A binder for this site on the DUF5666 domain-containing protein from Candidatus Acidoferrum panamensis has to cover a chemically mixed surface. Aspartates and asparagines lie among nonpolar side chains on strands and loops, and burying those polar groups costs energy unless something replaces the water around them.

The target sequence was: MPVIQKEISVAANSVNDNILSGSSFEFLRSNSVVSIGLTGSATGLVANIQSGADIVLEESPLIVKTTMPVIPDDFAYNDVGVAGDRLVLRVRNTTAGALTVRAIVQVTSL

The starting binder, a helical miniprotein of 86 residues, was: SNPMEDEEREELEKILIPLAKVAFRIIAANLMILLKRGKMSKEEVLAEIDRKRARTVRVFYRHSGVDVKEPLRELALRFREEVLNQ

Structure prediction before any mutation:
């Protein structure tokens, strides 16, 4: 099962517009089930997830965990995706210090 | 309706209904794991099953015109029984 793992620092009071930008999972190649685990190193990280035109998670605080998220325990998203959809995983750091976002993304082709 | 469109719809149904069921089974199986590990309550899982079923129906209809409501309703009832028996 192919997965992508990301560990990214988000600067104080800053936004990463799409953690998946440039990755093989940014654009869905087939109808799929999309599973995203998402954790933040401390309180203050907020996520927004889009699949195509659908906003599927809005201004949601990340689970606080200092290790890589585990699917399904640390799910931010577990839903159907459509061929051709762009997956956008936007993360905003609302704090005065840099924080770490850890993501695991699994796309199961149907 | 146009017979050509009806024939195309029937062929899509043969392909897409099984795929929608597979997608929903994967989604629901993950919810059952969360229930068994104590990460979600029965009430939360039942509500989430309903939300994910409804979205799966909407997504398949929006992109293909195929109505998967009844096949997924039947499947969701089986998952709901499994949840209640935990």
């Amino acid at each position: 099962m192919p997965v992508i793992q990301k560990e990214i620092s988000v600067a104080a009071n800053s936004v990463n517009d799409n953690i998946l930008s440039g990755s093989s999972f940014e654009f869905l190649r087939s109808n799929s089930v999309v599973s995203i685990g998402l954790t933040g190193s401390a309180t203050g990280l907020v996520a927004n997830i889009q699949s195509g035109a659908d906003i599927v998670l809005e201004e949601s605080p990340l689970i606080v965990k200092t290790t890589m998220p585990v699917i399904p325990d640390d799910f931010a998203y577990n839903d159907v995706g459509v061929a051709g959809d762009r997956l956008v995983l936007r993360v905003r750091n609302t704090t005065a210090g840099a924080l770490t976002v850890r993501a695991i993304v699994q796309v199961t082709s149907l | 309706s146009n017979p050509m469109e009806d024939e195309e719809r029937e062929e899509l149904e043969k392909i897409l209904i099984p795929l929608a069921k597979v997608a929903f089974r994967i989604i629901a199986a993950n919810l059952m794991i969360l229930l068994k590990r104590g990460k979600m309550s029965k009430e939360e899982v039942l509500a989430e099953i309903d939300r994910k079923r409804a979205r799966t129906v909407r997504v398949f209809y929006r992109h293909s015109g195929v109505d998967v409501k009844e096949p997924l309703r039947e499947l969701a009832l089986r998952f709901r029984e499994e949840v209640l028996n935990q």

All structures and binding outcomes here are computational estimates, and none was measured. At the start, binder helix 1 ran from target Leu110 to the target loop bearing Pro72 and Asp73, while helix 2 faced target Asp54, Asp79, Val80 and Val82. Each trial mutated the parent sequence, meaning the best binder so far, and was compared with it.

The first trial, R62W, ranked worse. Arg62 on binder helix 2 had formed a salt bridge with target Asp54, whereas the neutral tryptophan found no steady partner. Losing the charge pair probably explained the decline.

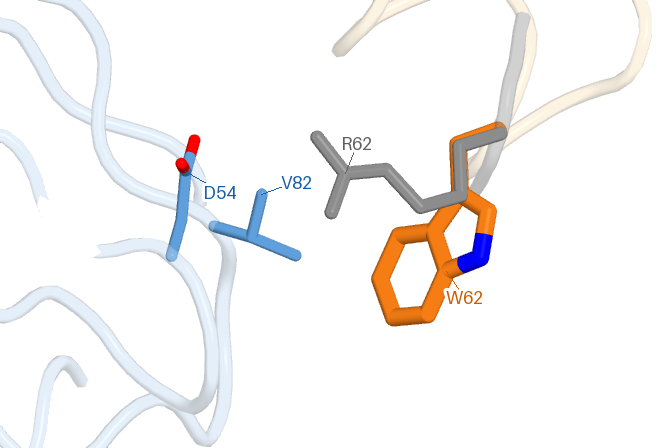
R62W is shown near target Asp54 and Val82, with the old side chain gray, the new one orange and target residues blue. Dashes in these pictures mark polar contacts in a single prediction; the text follows the consensus of the predictions, so the two can differ.

With R37E and R55P together, predicted affinity fell sharply. On binder helix 1, Glu37 replaced a salt bridge to target Asp73 with a like charge. On helix 2, Arg55 had paired with target Asp54 and Asp79 and hydrogen-bonded to the Val80 backbone, but proline only grazed Asp79. Repulsion, lost bonds and helix strain could all have contributed.

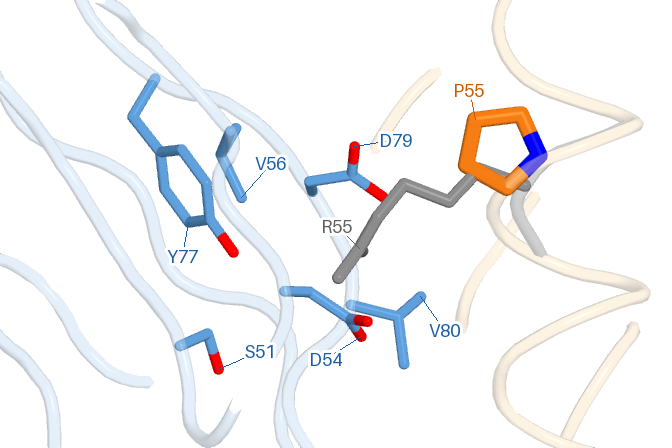
R55P is shown with target residues including Asp54, Asp79 and Val80.

L34R was predicted to improve binding. Leu34 on binder helix 1 had rested against target Pro72 and Asp73. Arginine still lay against Pro72 and added hydrogen bonds to the backbone of both residues, suggesting that this loop suited a long side chain tipped with donors. Arg34 entered the parent sequence.

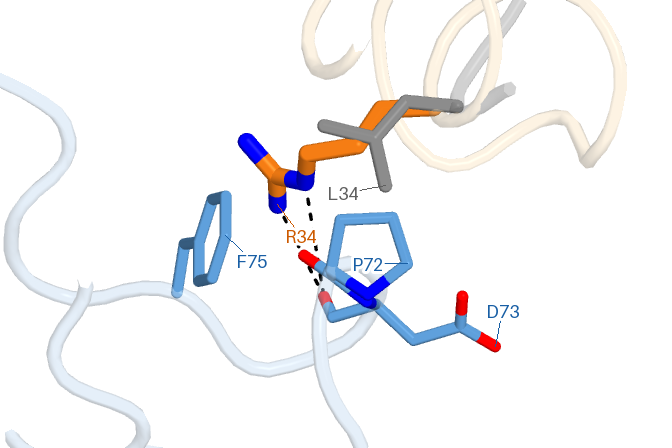
L34R is shown beside target Pro72, Asp73 and Phe75.

R78E left predicted affinity about unchanged. Neither arginine nor glutamate at this position on binder helix 3 made steady contact with the target, and the mutation was not kept.

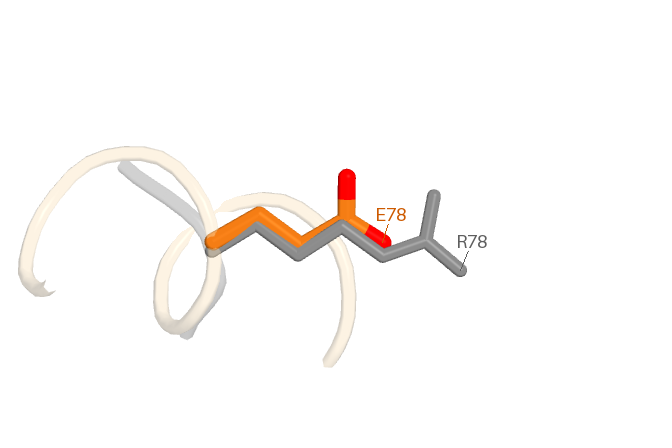
R78E is shown with no target residue close enough to draw.

The pair I27S and N30M ranked about level with the parent sequence. Both helix 1 positions lost hydrogen bonds to target Asn78, although binder Ser27 still touched it and Met30 still covered target Pro72 and Phe75. Target Asp79 exchanged its salt bridge with binder Lys52 for one with Arg51. Gains and losses may have cancelled, and the parent sequence stood.

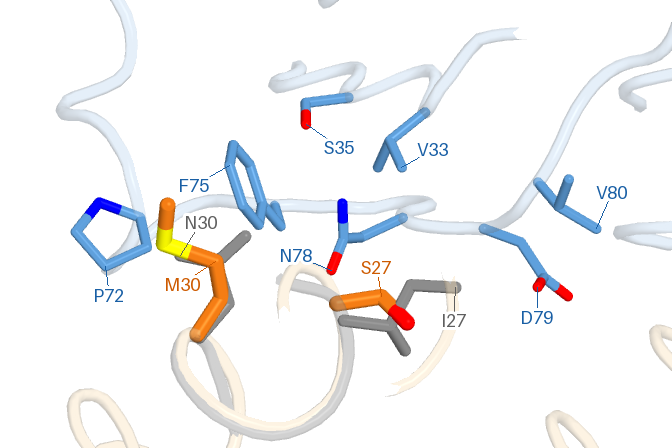
I27S and N30M are shown with target residues including Pro72, Phe75, Asn78 and Asp79.

Predicted affinity decreased with R37I. The binder's isoleucine still touched target Asp73 but could not replace arginine's salt bridge, probably leaving the carboxylate with a poorer neighbour.

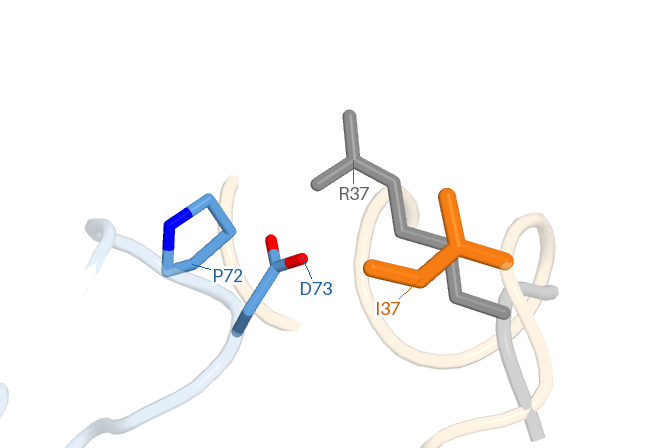
R37I is shown next to target Pro72 and Asp73.

A23V was disfavored by the calculation. Ala23 on binder helix 1 had contacted target Leu110, and valine reached Val33 and Val80 as well. However, the backbone hydrogen bond between binder Ile27 and target Asn78 disappeared, so the extra bulk may have shifted the helix.

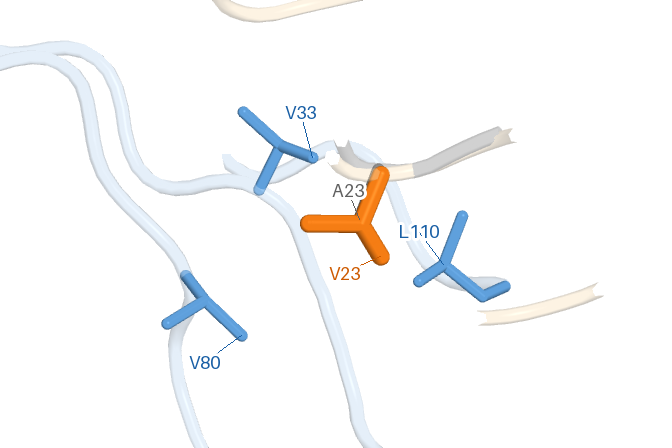
A23V is shown among target Val33, Val80 and Leu110.

R37Y ranked far worse. Tyrosine only brushed target Asp73, where the binder's arginine had made a salt bridge. That loss plausibly contributed, though the contacts did not fully explain the size of the drop.

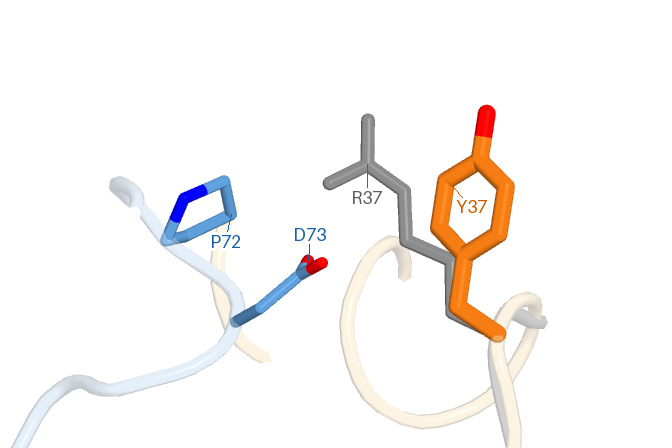
R37Y is shown with target Pro72 and Asp73.

V22I made no appreciable difference to predicted affinity. Both valine and isoleucine on binder helix 1 merely skimmed target Leu110, and valine was retained.

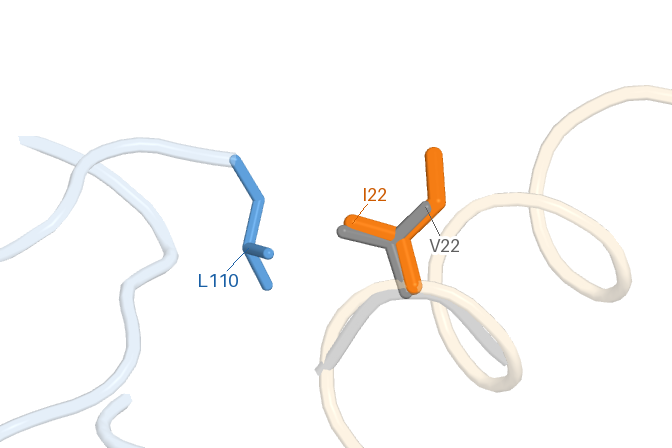
V22I is shown near target Leu110.

R34W was predicted to impair binding severely. Tryptophan lay against target Pro72 and Phe75 and kept a hydrogen bond to the Pro72 backbone, but lost arginine's bond to the Asp73 backbone. A rigid, neutral ring apparently could not substitute for several donors and a positive charge beside this acidic loop.

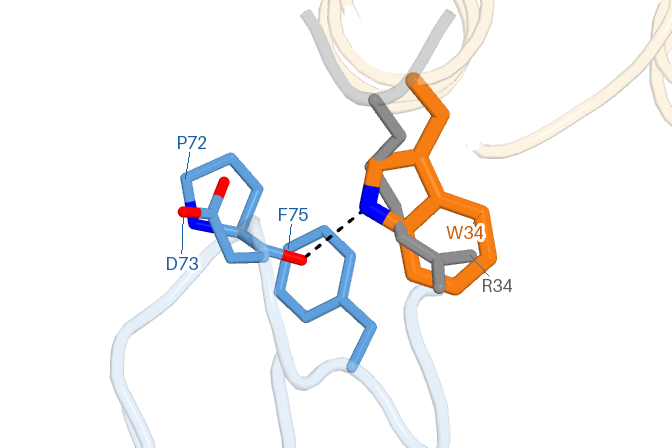
R34W is shown against target Pro72, Asp73 and Phe75.

When R37H and T56I were introduced together, predicted affinity rose. Binder His37 replaced the salt bridge to target Asp73 with a hydrogen bond and close packing. On helix 2, Ile56 settled against target Val80, a nonpolar partner that threonine had hardly reached. The backbone hydrogen bond between binder Ile27 and target Asn78 was lost here too, so it was evidently dispensable. Neither mutation was tested alone, leaving the credit unresolved, and both were carried forward.

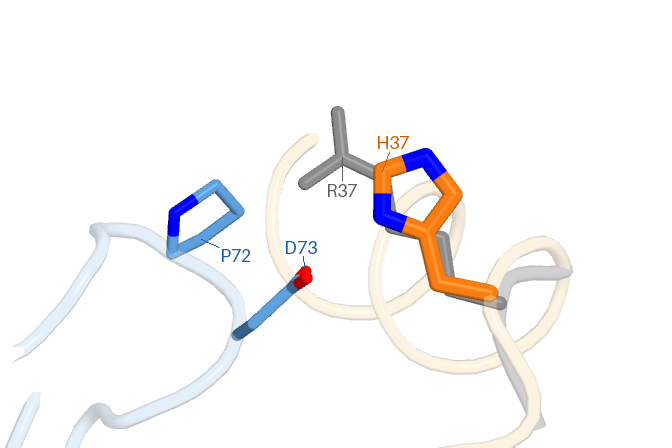
R37H is shown beside target Pro72 and Asp73.

L19E ranked better. Leu19 on binder helix 1 had by then only a glancing contact with target Leu110. Glutamate packed against that residue and hydrogen-bonded to target Asn31, apparently using both its nonpolar stem and its polar tip. Elsewhere, binder Val22 engaged target Leu110, binder Val59 met target Val82, and binder Arg58 paired with target Asp54, so some benefit may have been indirect. Glu19 joined the parent sequence.

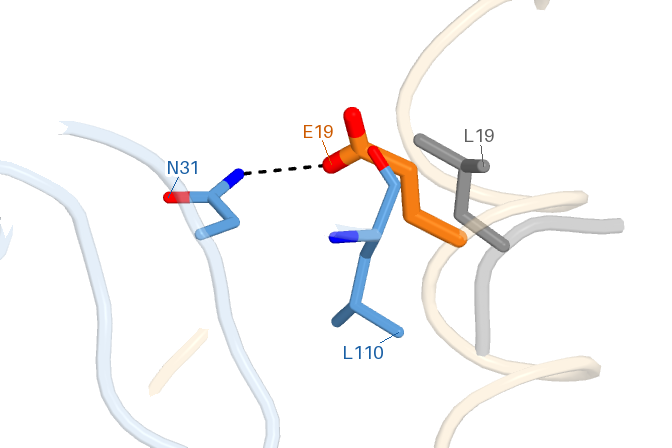
L19E is shown with target Asn31 and Leu110.

Combining N30R with H63V lowered predicted affinity. Binder Arg30 stayed against target Pro72 and Phe75 but traded asparagine's hydrogen bond to target Asn78 for bonds to Ser35 and Gln106. On binder helix 2, Val63 contacted target Val82 as histidine had, while Phe60 lost contact with target Val80. Either mutation could have been responsible.

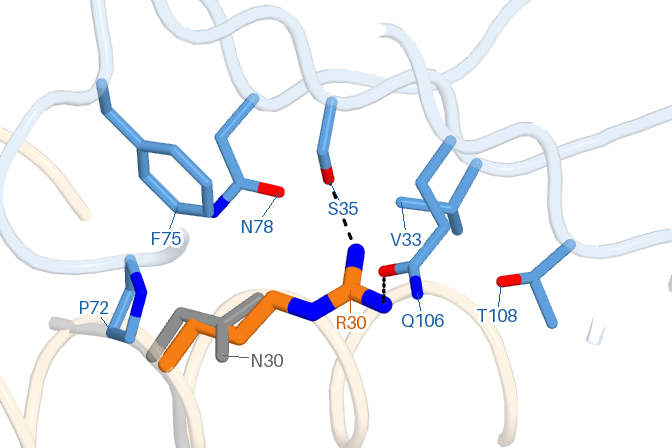
N30R is shown with target residues including Ser35, Pro72, Phe75, Asn78 and Gln106.

A23K was predicted to impair binding. Where the binder's alanine had touched only target Leu110, lysine reached Asn31, Ser32, Val33 and Val80 and hydrogen-bonded to the Leu110 backbone. Yet binder Glu19 and Phe60 lost their packing against target Leu110 and Val80, respectively. As with valine, a larger residue seemed to disturb the surrounding fit.

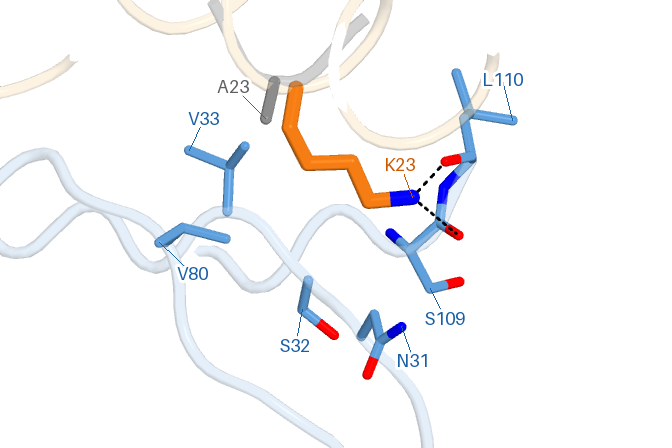
A23K is shown among target residues including Asn31, Ser32, Val33, Val80 and Leu110.

For A23E, predicted affinity decreased steeply. Glutamate extended beyond alanine's contact with target Leu110 to Val33 and Val80, and binder Phe60 again came away from target Val80. Placing a carboxylate among nonpolar side chains probably added a desolvation cost to the crowding.

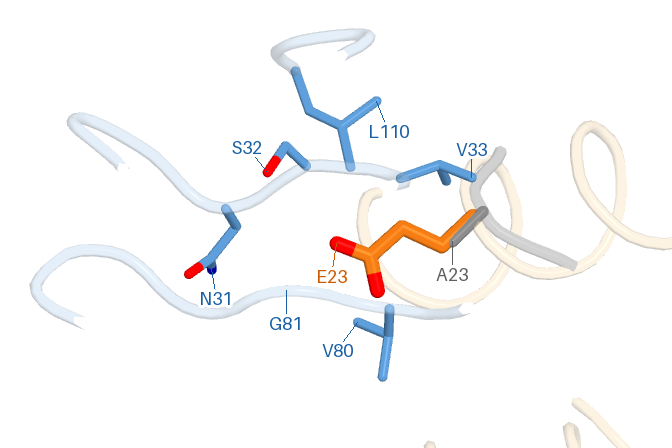
A23E is shown with target residues including Val33, Val80 and Leu110.

The calculation disfavored E19Y. The binder's tyrosine kept contact with target Leu110 but lacked glutamate's hydrogen bond to Asn31, as leucine had, which suggested that this bond mattered. Binder Val59 and Phe60 also lost their packing against target Val82 and Val80.

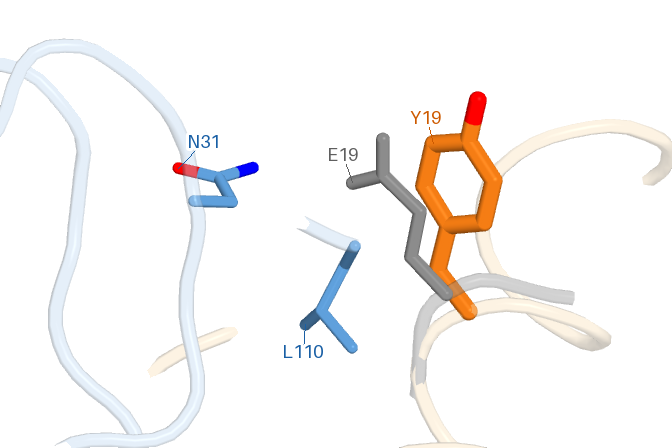
E19Y is shown near target Asn31 and Leu110.

The best design overall carried L19E, L34R, R37H and T56I. It ranked far better than the starting binder, and its interface was predicted with confidence.

Its sequence was: SNPMEDEEREELEKILIPEAKVAFRIIAANLMIRLKHGKMSKEEVLAEIDRKRARIVRVFYRHSGVDVKEPLRELALRFREEVLNQ

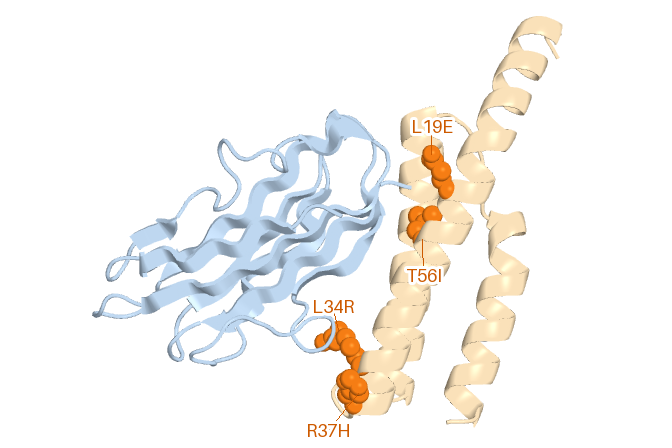
The final complex is shown with the target pale blue, the binder pale orange and the side chains that differ from the start as orange spheres.

Against this target, the predictions favored hydrogen-bonding side chains toward both ends of the contact made by binder helix 1. These were Glu19 for target Asn31, Arg34 for the backbone of target Pro72 and Asp73, and a residue at 37 able to bond with Asp73, either arginine or, alongside Ile56, histidine. Between them, the favored binder kept a small Ala23 against target Leu110 and a polar Asn30 against target Asn78.

On helix 2, that design met target Asp54 and Asp79 with the basic Lys52, Arg55, Arg58 and Arg62, and covered target Val80 and Val82 with Ile56, Val59, Phe60 and His63, although only Arg62 was probed alone. The predictions argued against enlarging binder position 23, stripping the target's aspartates of their bonding partners, and placing large aromatic rings at binder positions 19, 34, 37 or 62.